# Minibinder variants against glucosamine 6-phosphate N-acetyltransferase

Target, glucosamine 6-phosphate N-acetyltransferase: MSPACGMLLDETPLFEPALLQELDWSSKTVSFSPPISPSQPGEGLVLRPLCTADFNRGFYKVLSQLTTVGDVTPEQFIKKFEHMKKTGDYYVIVVEDTNLGQIVATATLITEHKFIHSCAKRGRVEEVVVSDVCRGKQLGKLLVSTLTLLSKKLDCYKITLECAPKNVAFYTKFSYSASDETYMQCRFFD

Starting binder: MRFLTDADVEYYKDKAEGFSEKQLNELLSFASDKYLENGDEKALEVVDYLQDEHFSEFNREDER

Predicted structure:
Amino acid sequence: MSPACGMLLDETPLFEPALLQELDWSSKTVSFSPPISPSQPGEGLVLRPLCTADFNRGFYKVLSQLTTVGDVTPEQFIKKFEHMKKTGDYYVIVVEDTNLGQIVATATLITEHKFIHSCAKRGRVEEVVVSDVCRGKQLGKLLVSTLTLLSKKLDCYKITLECAPKNVAFYTKFSYSASDETYMQCRFFD
Amino acid sequence: MRFLTDADVEYYKDKAEGFSEKQLNELLSFASDKYLENGDEKALEVVDYLQDEHFSEFNREDER
Repeated sequence: MSPACGMLLDETPLFEPALLQELDWSSKTVSFSPPISPSQPGEGLVLRPLCTADFNRGFYKVLSQLTTVGDVTPEQFIKKFEHMKKTGDYYVIVVEDTNLGQIVATATLITEHKFIHSCAKRGRVEEVVVSDVCRGKQLGKLLVSTLTLLSKKLDCYKITLECAPKNVAFYTKFSYSASDETYMQCRFFD
Repeated sequence: MRFLTDADVEYYKDKAEGFSEKQLNELLSFASDKYLENGDEKALEVVDYLQDEHFSEFNREDER
């Protein structure tokens, strides 16, 4: 039995892959031309849960397009991955280009547990990024549609996100609507 | 004019190939606002094209 610090980079998925395969794709609210789906995301592409081997497939390179990622060791990554897997409220998906052996897109769904709505769950979309080298393949729409349907499958009573005003119309295609609420933050950075 | 035509959609797709990052953001904001304010479905087609072809980040700006 391996201790938490004795981890290997491997293909163990962050969450059960069958959840993605079992989505009711016919209930999606967006159209794809050409048609793609989580099971057929495009030629040479695989959509799946994150695994620790993705550390060496450029996972952090894709994330760095979005924001600062820092100097992360494999040990730090594996420790965070195992925490997320054990907790069970983190659904990080990736798109791998199998010809390149590299991650080319990622998005995260987080489930938040509530006492309101009869002890319900709420979904939250974070960190939607498509690699600059893999544009034009509808991956942004694919990722958001996938996580929206996954949230519904997980019995979330709603799904939320924040976005820049320029992106609001994009999200309306997935049945999101803008709220009058203001996003507030308090930063604790150096 | 007020609503975009099929010709306008093709015009913006063509011009976007030569746009700077600033110009792409301005076009995306223009098309997004036109859809949200007027229900301009052709503007939404421009949004869809730009988001797929010219943008990589879809989350909030303050994640950076």

All structures and binding effects below are computed predictions, not experimental measurements.

1. The first variant changed binder Leu28 to Glu, Ser32 to Glu and Ser56 to Arg. In the starting design, which served as the reference, Leu28 lay against target Lys166, Ser32 hydrogen-bonded to the target's Ala169 backbone, and Ser56 to target Val130, Asp132 and Arg135. The variant is expected to be a much weaker binder. It could not be placed reliably, perhaps because long, charged side chains fitted poorly where the serines had been.

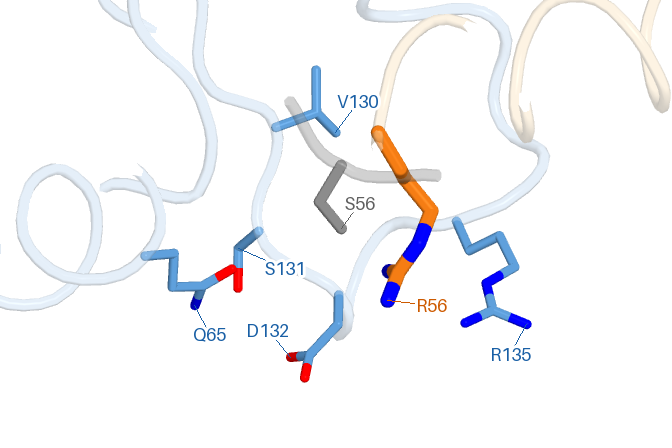
Ser56 to Arg near target Val130, Asp132 and Arg135, with the old side chain gray, the new one orange and target residues blue. Dashes in these pictures mark polar contacts in a single prediction; the text follows the consensus of the predictions, so the two can differ.

2. Leu36 to Met, Asp48 to Leu and Phe55 to Leu were combined. Leu36 had covered target Val168 and Ala169, Asp48 formed salt bridges with target Lys141 and Lys173, and Phe55 only grazed the target. The modelled interface deteriorated sharply, leaving no dependable pose. Losing the acid between two lysines was one plausible cause.

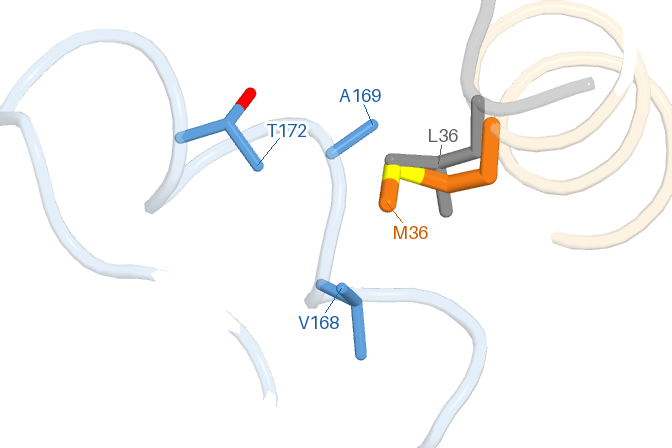
Leu36 to Met beside target Val168, Ala169 and Thr172.

3. This variant carried Glu53 to Asp, Phe55 to Trp and Glu63 to His. Glu53 and Phe55 had made only marginal contacts, while Glu63 touched target Leu66 and Thr67 and sat near the like-charged target Glu126. Predicted binding weakened. Trp55 reached target Val128, Val129, Val130, Gly140 and Phe170, but binder His54 and Ser56 lost hydrogen bonds to target Arg135 and Val130, respectively. Those losses may have outweighed the new packing.

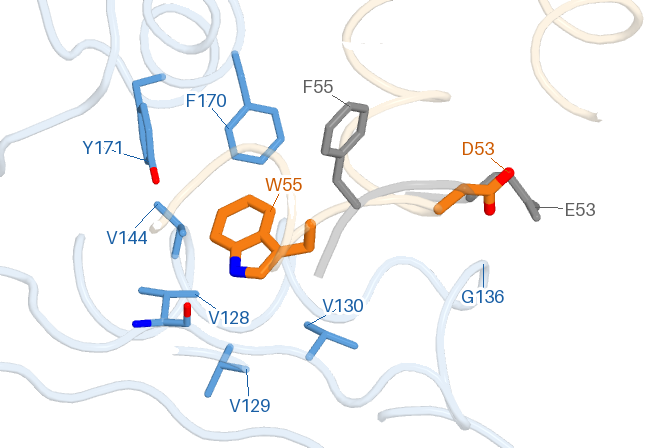
Phe55 to Trp and Glu53 to Asp, with target Val128, Val130, Gly136 and Phe170.

4. Ser32 to Asn was paired with Leu44 to Glu. Ser32 had bonded to the target's Ala169 backbone, and Leu44 rested on target Ala169 and Lys173. The result is expected to be a weaker binder. Asn32 bonded to the backbone of target Pro165, Val168 and Ala169, but Glu44 hardly reached the lysine, suggesting that nonpolar packing had been given up for little return.

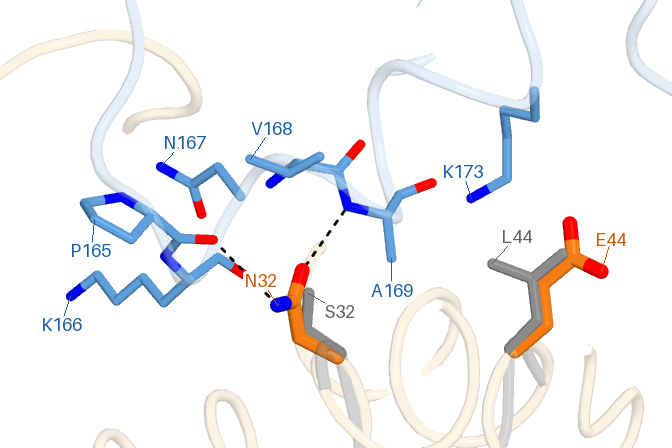
Ser32 to Asn and Leu44 to Glu near target Pro165, Ala169 and Lys173.

5. Gln51 to Phe alone replaced a residue that hydrogen-bonded to target Asn167 and leaned on target Phe170. The modelled interface deteriorated. The ring packed against both residues but could not keep the hydrogen bond. Binder Ser32, Leu44 and Val47 also lost contacts with target Ala169 or Phe170, so its bulk may have unsettled the neighbors.

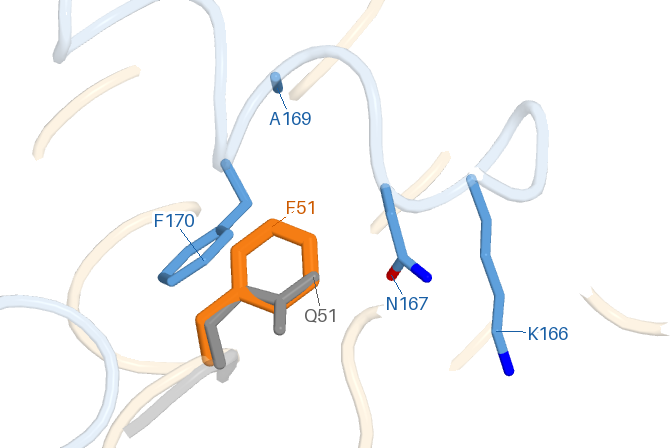
Gln51 to Phe beside target Asn167 and Phe170.

6. Asp52 to Lys altered a residue that sat on target Gly136 and hydrogen-bonded to the backbone of target Gly136, Lys137 and Gln138. A far weaker binder is expected, and no reliable pose emerged. Backbone NH groups in a loop leading into a helix often cradle a negative charge, which probably made lysine a poor match.

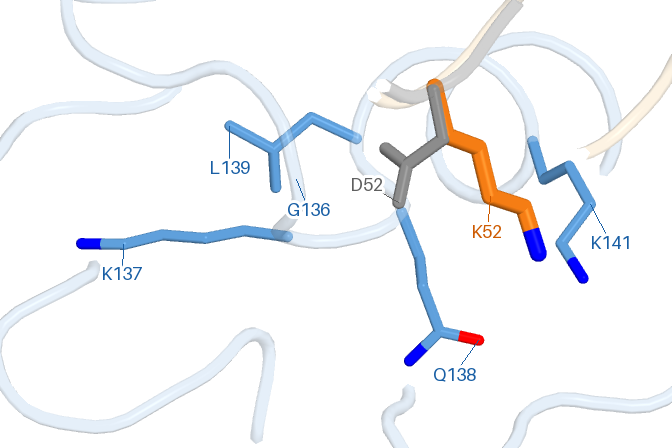
Asp52 to Lys, overlaid on the reference pose, at target Gly136, Lys137 and Gln138.

7. The substitutions were Ser32 to Gln, Phe58 to Lys and Arg64 to Ser. Ser32 had bonded to target Ala169, Phe58 nestled among target Val128, Gly140 and Phe170, and Arg64 was peripheral. Predicted binding fell steeply, and the placement became uncertain. A charge in the nonpolar pocket was the likeliest problem, although it was not tested alone.

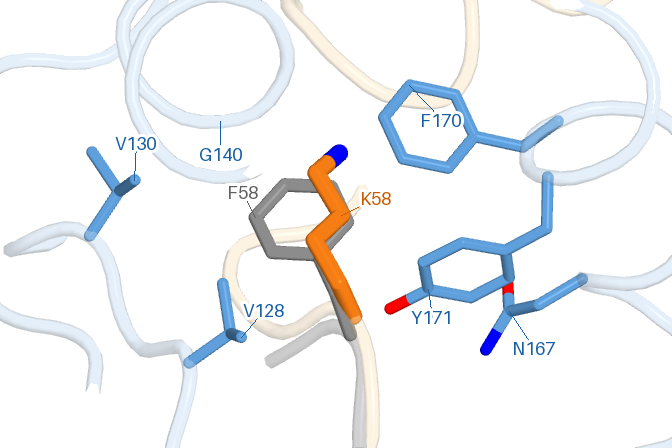
Phe58 to Lys among target Val128, Gly140 and Phe170.

8. Leu28 to Val and Gln51 to Ala shortened side chains that had touched target Lys166 and target Asn167 and Phe170, respectively. The modelled interface deteriorated greatly. Val28 still met the lysine, but Ala51 reached only Phe170, and binder Phe58 lost its packing on target Val128 and Gly140. The smaller residues may have seated the binder less securely.

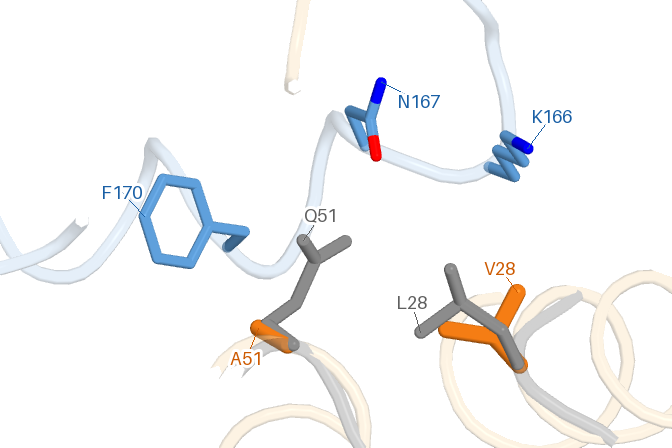
Gln51 to Ala and Leu28 to Val near target Lys166, Asn167 and Phe170.

9. Ser29 to Asp, Tyr35 to Leu and Arg64 to His changed three residues that only skimmed the target. This variant is expected to be a much weaker binder. His64 gained hydrogen bonds to target Thr67 and Arg187, while binder Ser32, Leu44 and Val47 lost contacts with target Ala169 or Phe170. The contacts did not readily explain so large a decline.

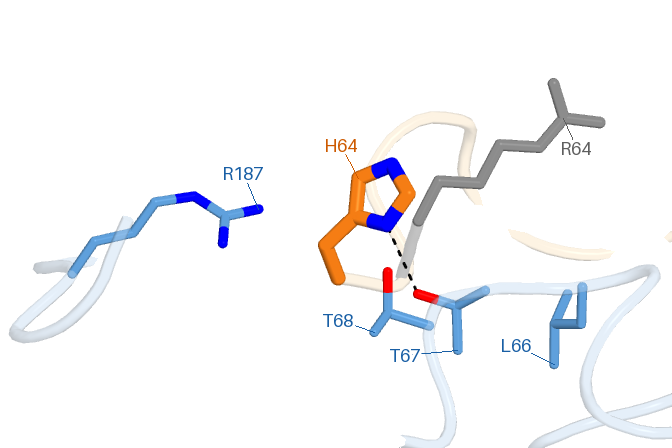
Arg64 to His near target Leu66, Thr67 and Arg187.

10. Asp52 to Asn came with Phe55 to Val and Arg64 to Ser. Asp52 had gripped the target's Gly136 to Gln138 loop, and the other two made glancing contacts. The modelled interface deteriorated markedly. Asn52 kept bonds to target Gly136 and Gln138 but not Lys137, and binder Asp62 let go of target Gln185 and Arg187. The missing charge at position 52 may have contributed.

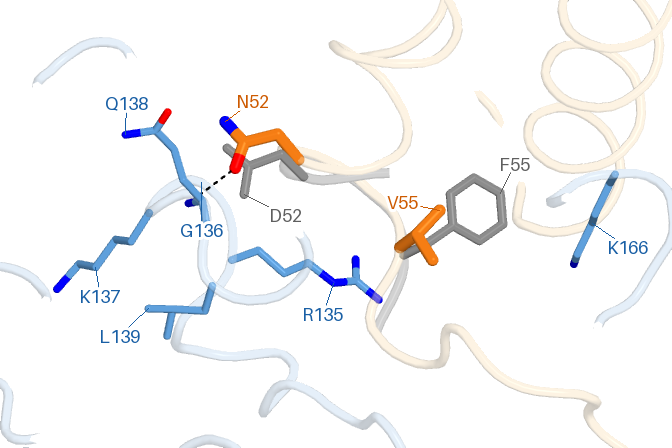
Asp52 to Asn and Phe55 to Val near target Arg135, Gly136, Lys137 and Gln138.

11. Glu61 to Pro and Arg64 to Gln replaced a salt-bridge partner of target Lys166 and the loosely contacting last residue. Predicted binding was essentially unchanged. Pro61 made no lasting contact and Gln64 just brushed target Thr67, which suggested that the salt bridge contributed little.

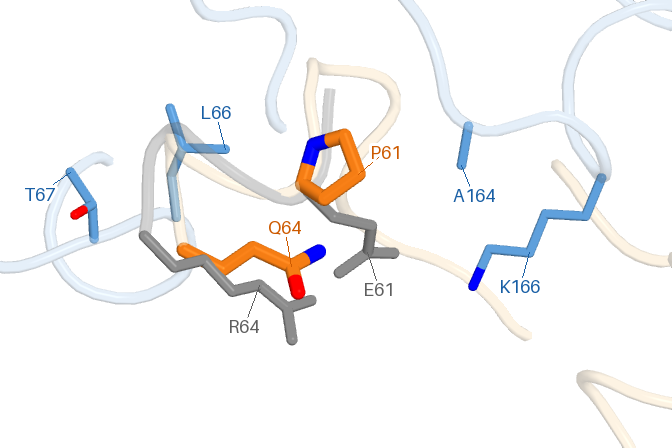
Arg64 to Gln and Glu61 to Pro near target Thr67 and Lys166.

12. Ser32 to Asn, Gln51 to Phe and Glu61 to Asp were made together. The old residues had bonded to target Ala169, Asn167 and Lys166, respectively. The modelled interface improved, and this variant became the reference. Asn32 bonded to the backbone of target Pro165, Val168 and Ala169, Phe51 lay against target Asn167 and Phe170, and Asp61 kept the salt bridge. Since Phe51 alone had been unfavorable, the benefit seemed to depend on its companions, perhaps with Asn32 anchoring the binder beside the ring.

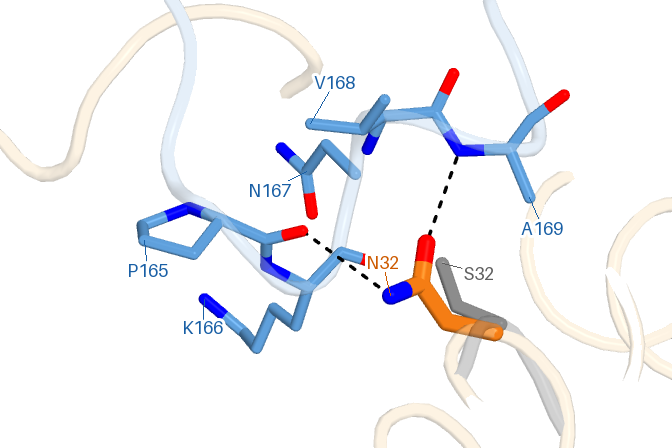
Ser32 to Asn beside target Pro165, Val168 and Ala169.

13. Lys15 to Met was combined with Glu57 to Val. Lys15 had no persistent target contact, whereas Glu57 touched target Gln65 and Leu66 and lay near target Asp132. The variant is expected to be a stronger binder, and both substitutions were carried forward. Met15 remained out of contact, Val57 rested on Leu66, and binder Ser56 rearranged its hydrogen bonds. Relief of repulsion from Asp132 may have helped, though the two effects were not separated.

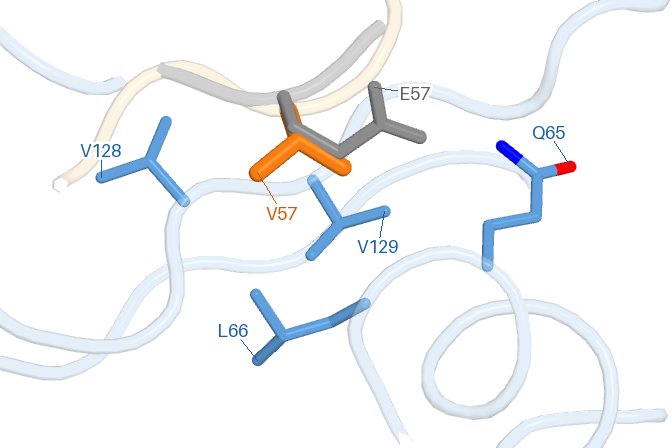
Glu57 to Val near target Gln65 and Leu66.

14. Phe55 to Trp alone replaced a ring that had scarcely touched target Arg135. The modelled interface improved, giving a new reference with a shifted pose. Trp55 hydrogen-bonded to the backbone of target Val128 and packed against target Val128, Val129, Val130, Gly140 and Phe170, taking over the pocket once held by binder Phe58. The indole's larger surface and NH donor probably suited this site. Its different showing in variant 3 may have reflected the other substitutions there or the earlier background.

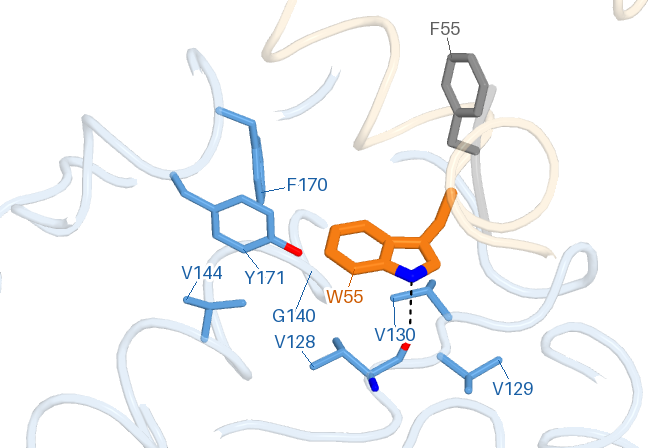
Phe55 to Trp among target Val128, Val129, Val130, Gly140 and Phe170.

15. This variant introduced Leu28 to Lys, Phe51 to Glu and Arg64 to Met. Leu28 had lain against target Lys166, Phe51 against target Asn167 and Phe170, and Arg64 against target Leu66 and Thr67. It is expected to be a far weaker binder, with no trustworthy pose. Placing one lysine beside another and an acid against an aromatic ring could both have been costly.

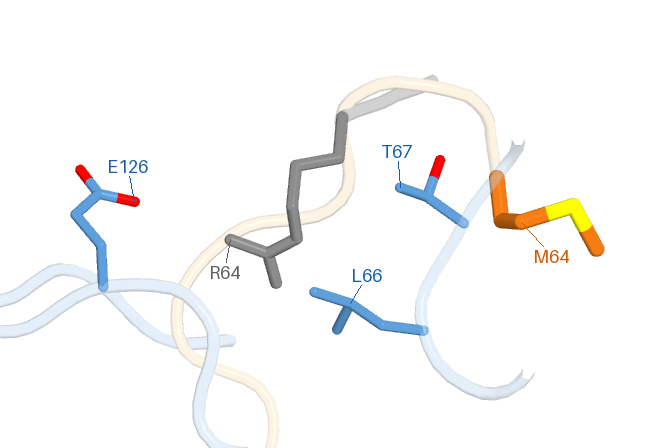
Arg64 to Met, overlaid on the reference pose, near target Leu66, Thr67 and Glu126.

16. Asp48 to Ser and Asp52 to Ser removed the acids facing target Lys141 and Lys173 and the target's Gly136 loop. The modelled interface deteriorated. Ser48 formed no salt bridges, and Ser52 retained only the backbone bond to target Gly136. Short, neutral side chains apparently could not replace the carboxylates.

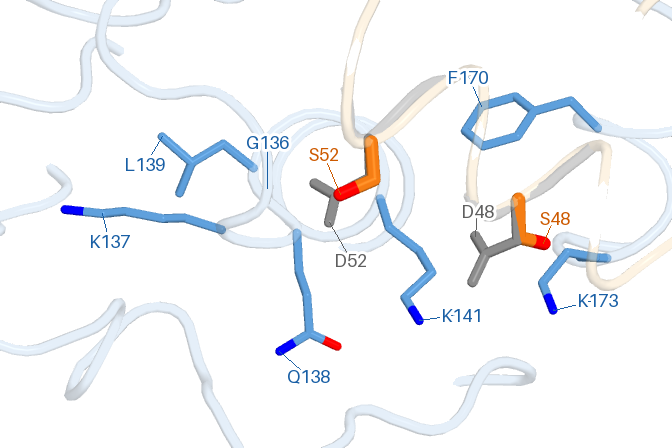
Asp52 to Ser and Asp48 to Ser near target Gly136, Gln138, Lys141 and Lys173.

Variant 14 was the best design overall and is expected to be a much stronger binder than the starting design. It carried Lys15 to Met, Ser32 to Asn, Gln51 to Phe, Phe55 to Trp, Glu57 to Val and Glu61 to Asp.

Final sequence: MRFLTDADVEYYKDMAEGFSEKQLNELLSFANDKYLENGDEKALEVVDYLFDEHWSVFNRDDER

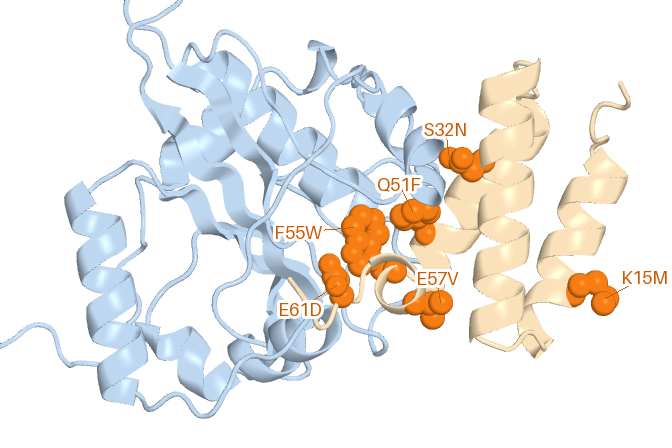
The final complex, with the target pale blue, the binder pale orange and the substituted side chains as orange spheres.

The predictions favored a large aromatic residue in the pocket around target Val128, Gly140 and Phe170, supplied here by binder Trp55. Beside it, they favored Asp52 against the target's Gly136 loop and Asp48 between target Lys141 and Lys173. Along the target helix from Pro165 to Lys173, they favored backbone hydrogen bonds from binder Asn32 and nonpolar packing from Leu28, Leu36, Leu44 and Val47, with Phe51 succeeding only in combination. A neutral residue at binder position 57 appeared preferable, while position 61 seemed tolerant. The changes to avoid were removing or reversing the charge at positions 48 and 52 and, on the evidence of combined substitutions only, putting charges at packing positions 28, 44, 51 and 58.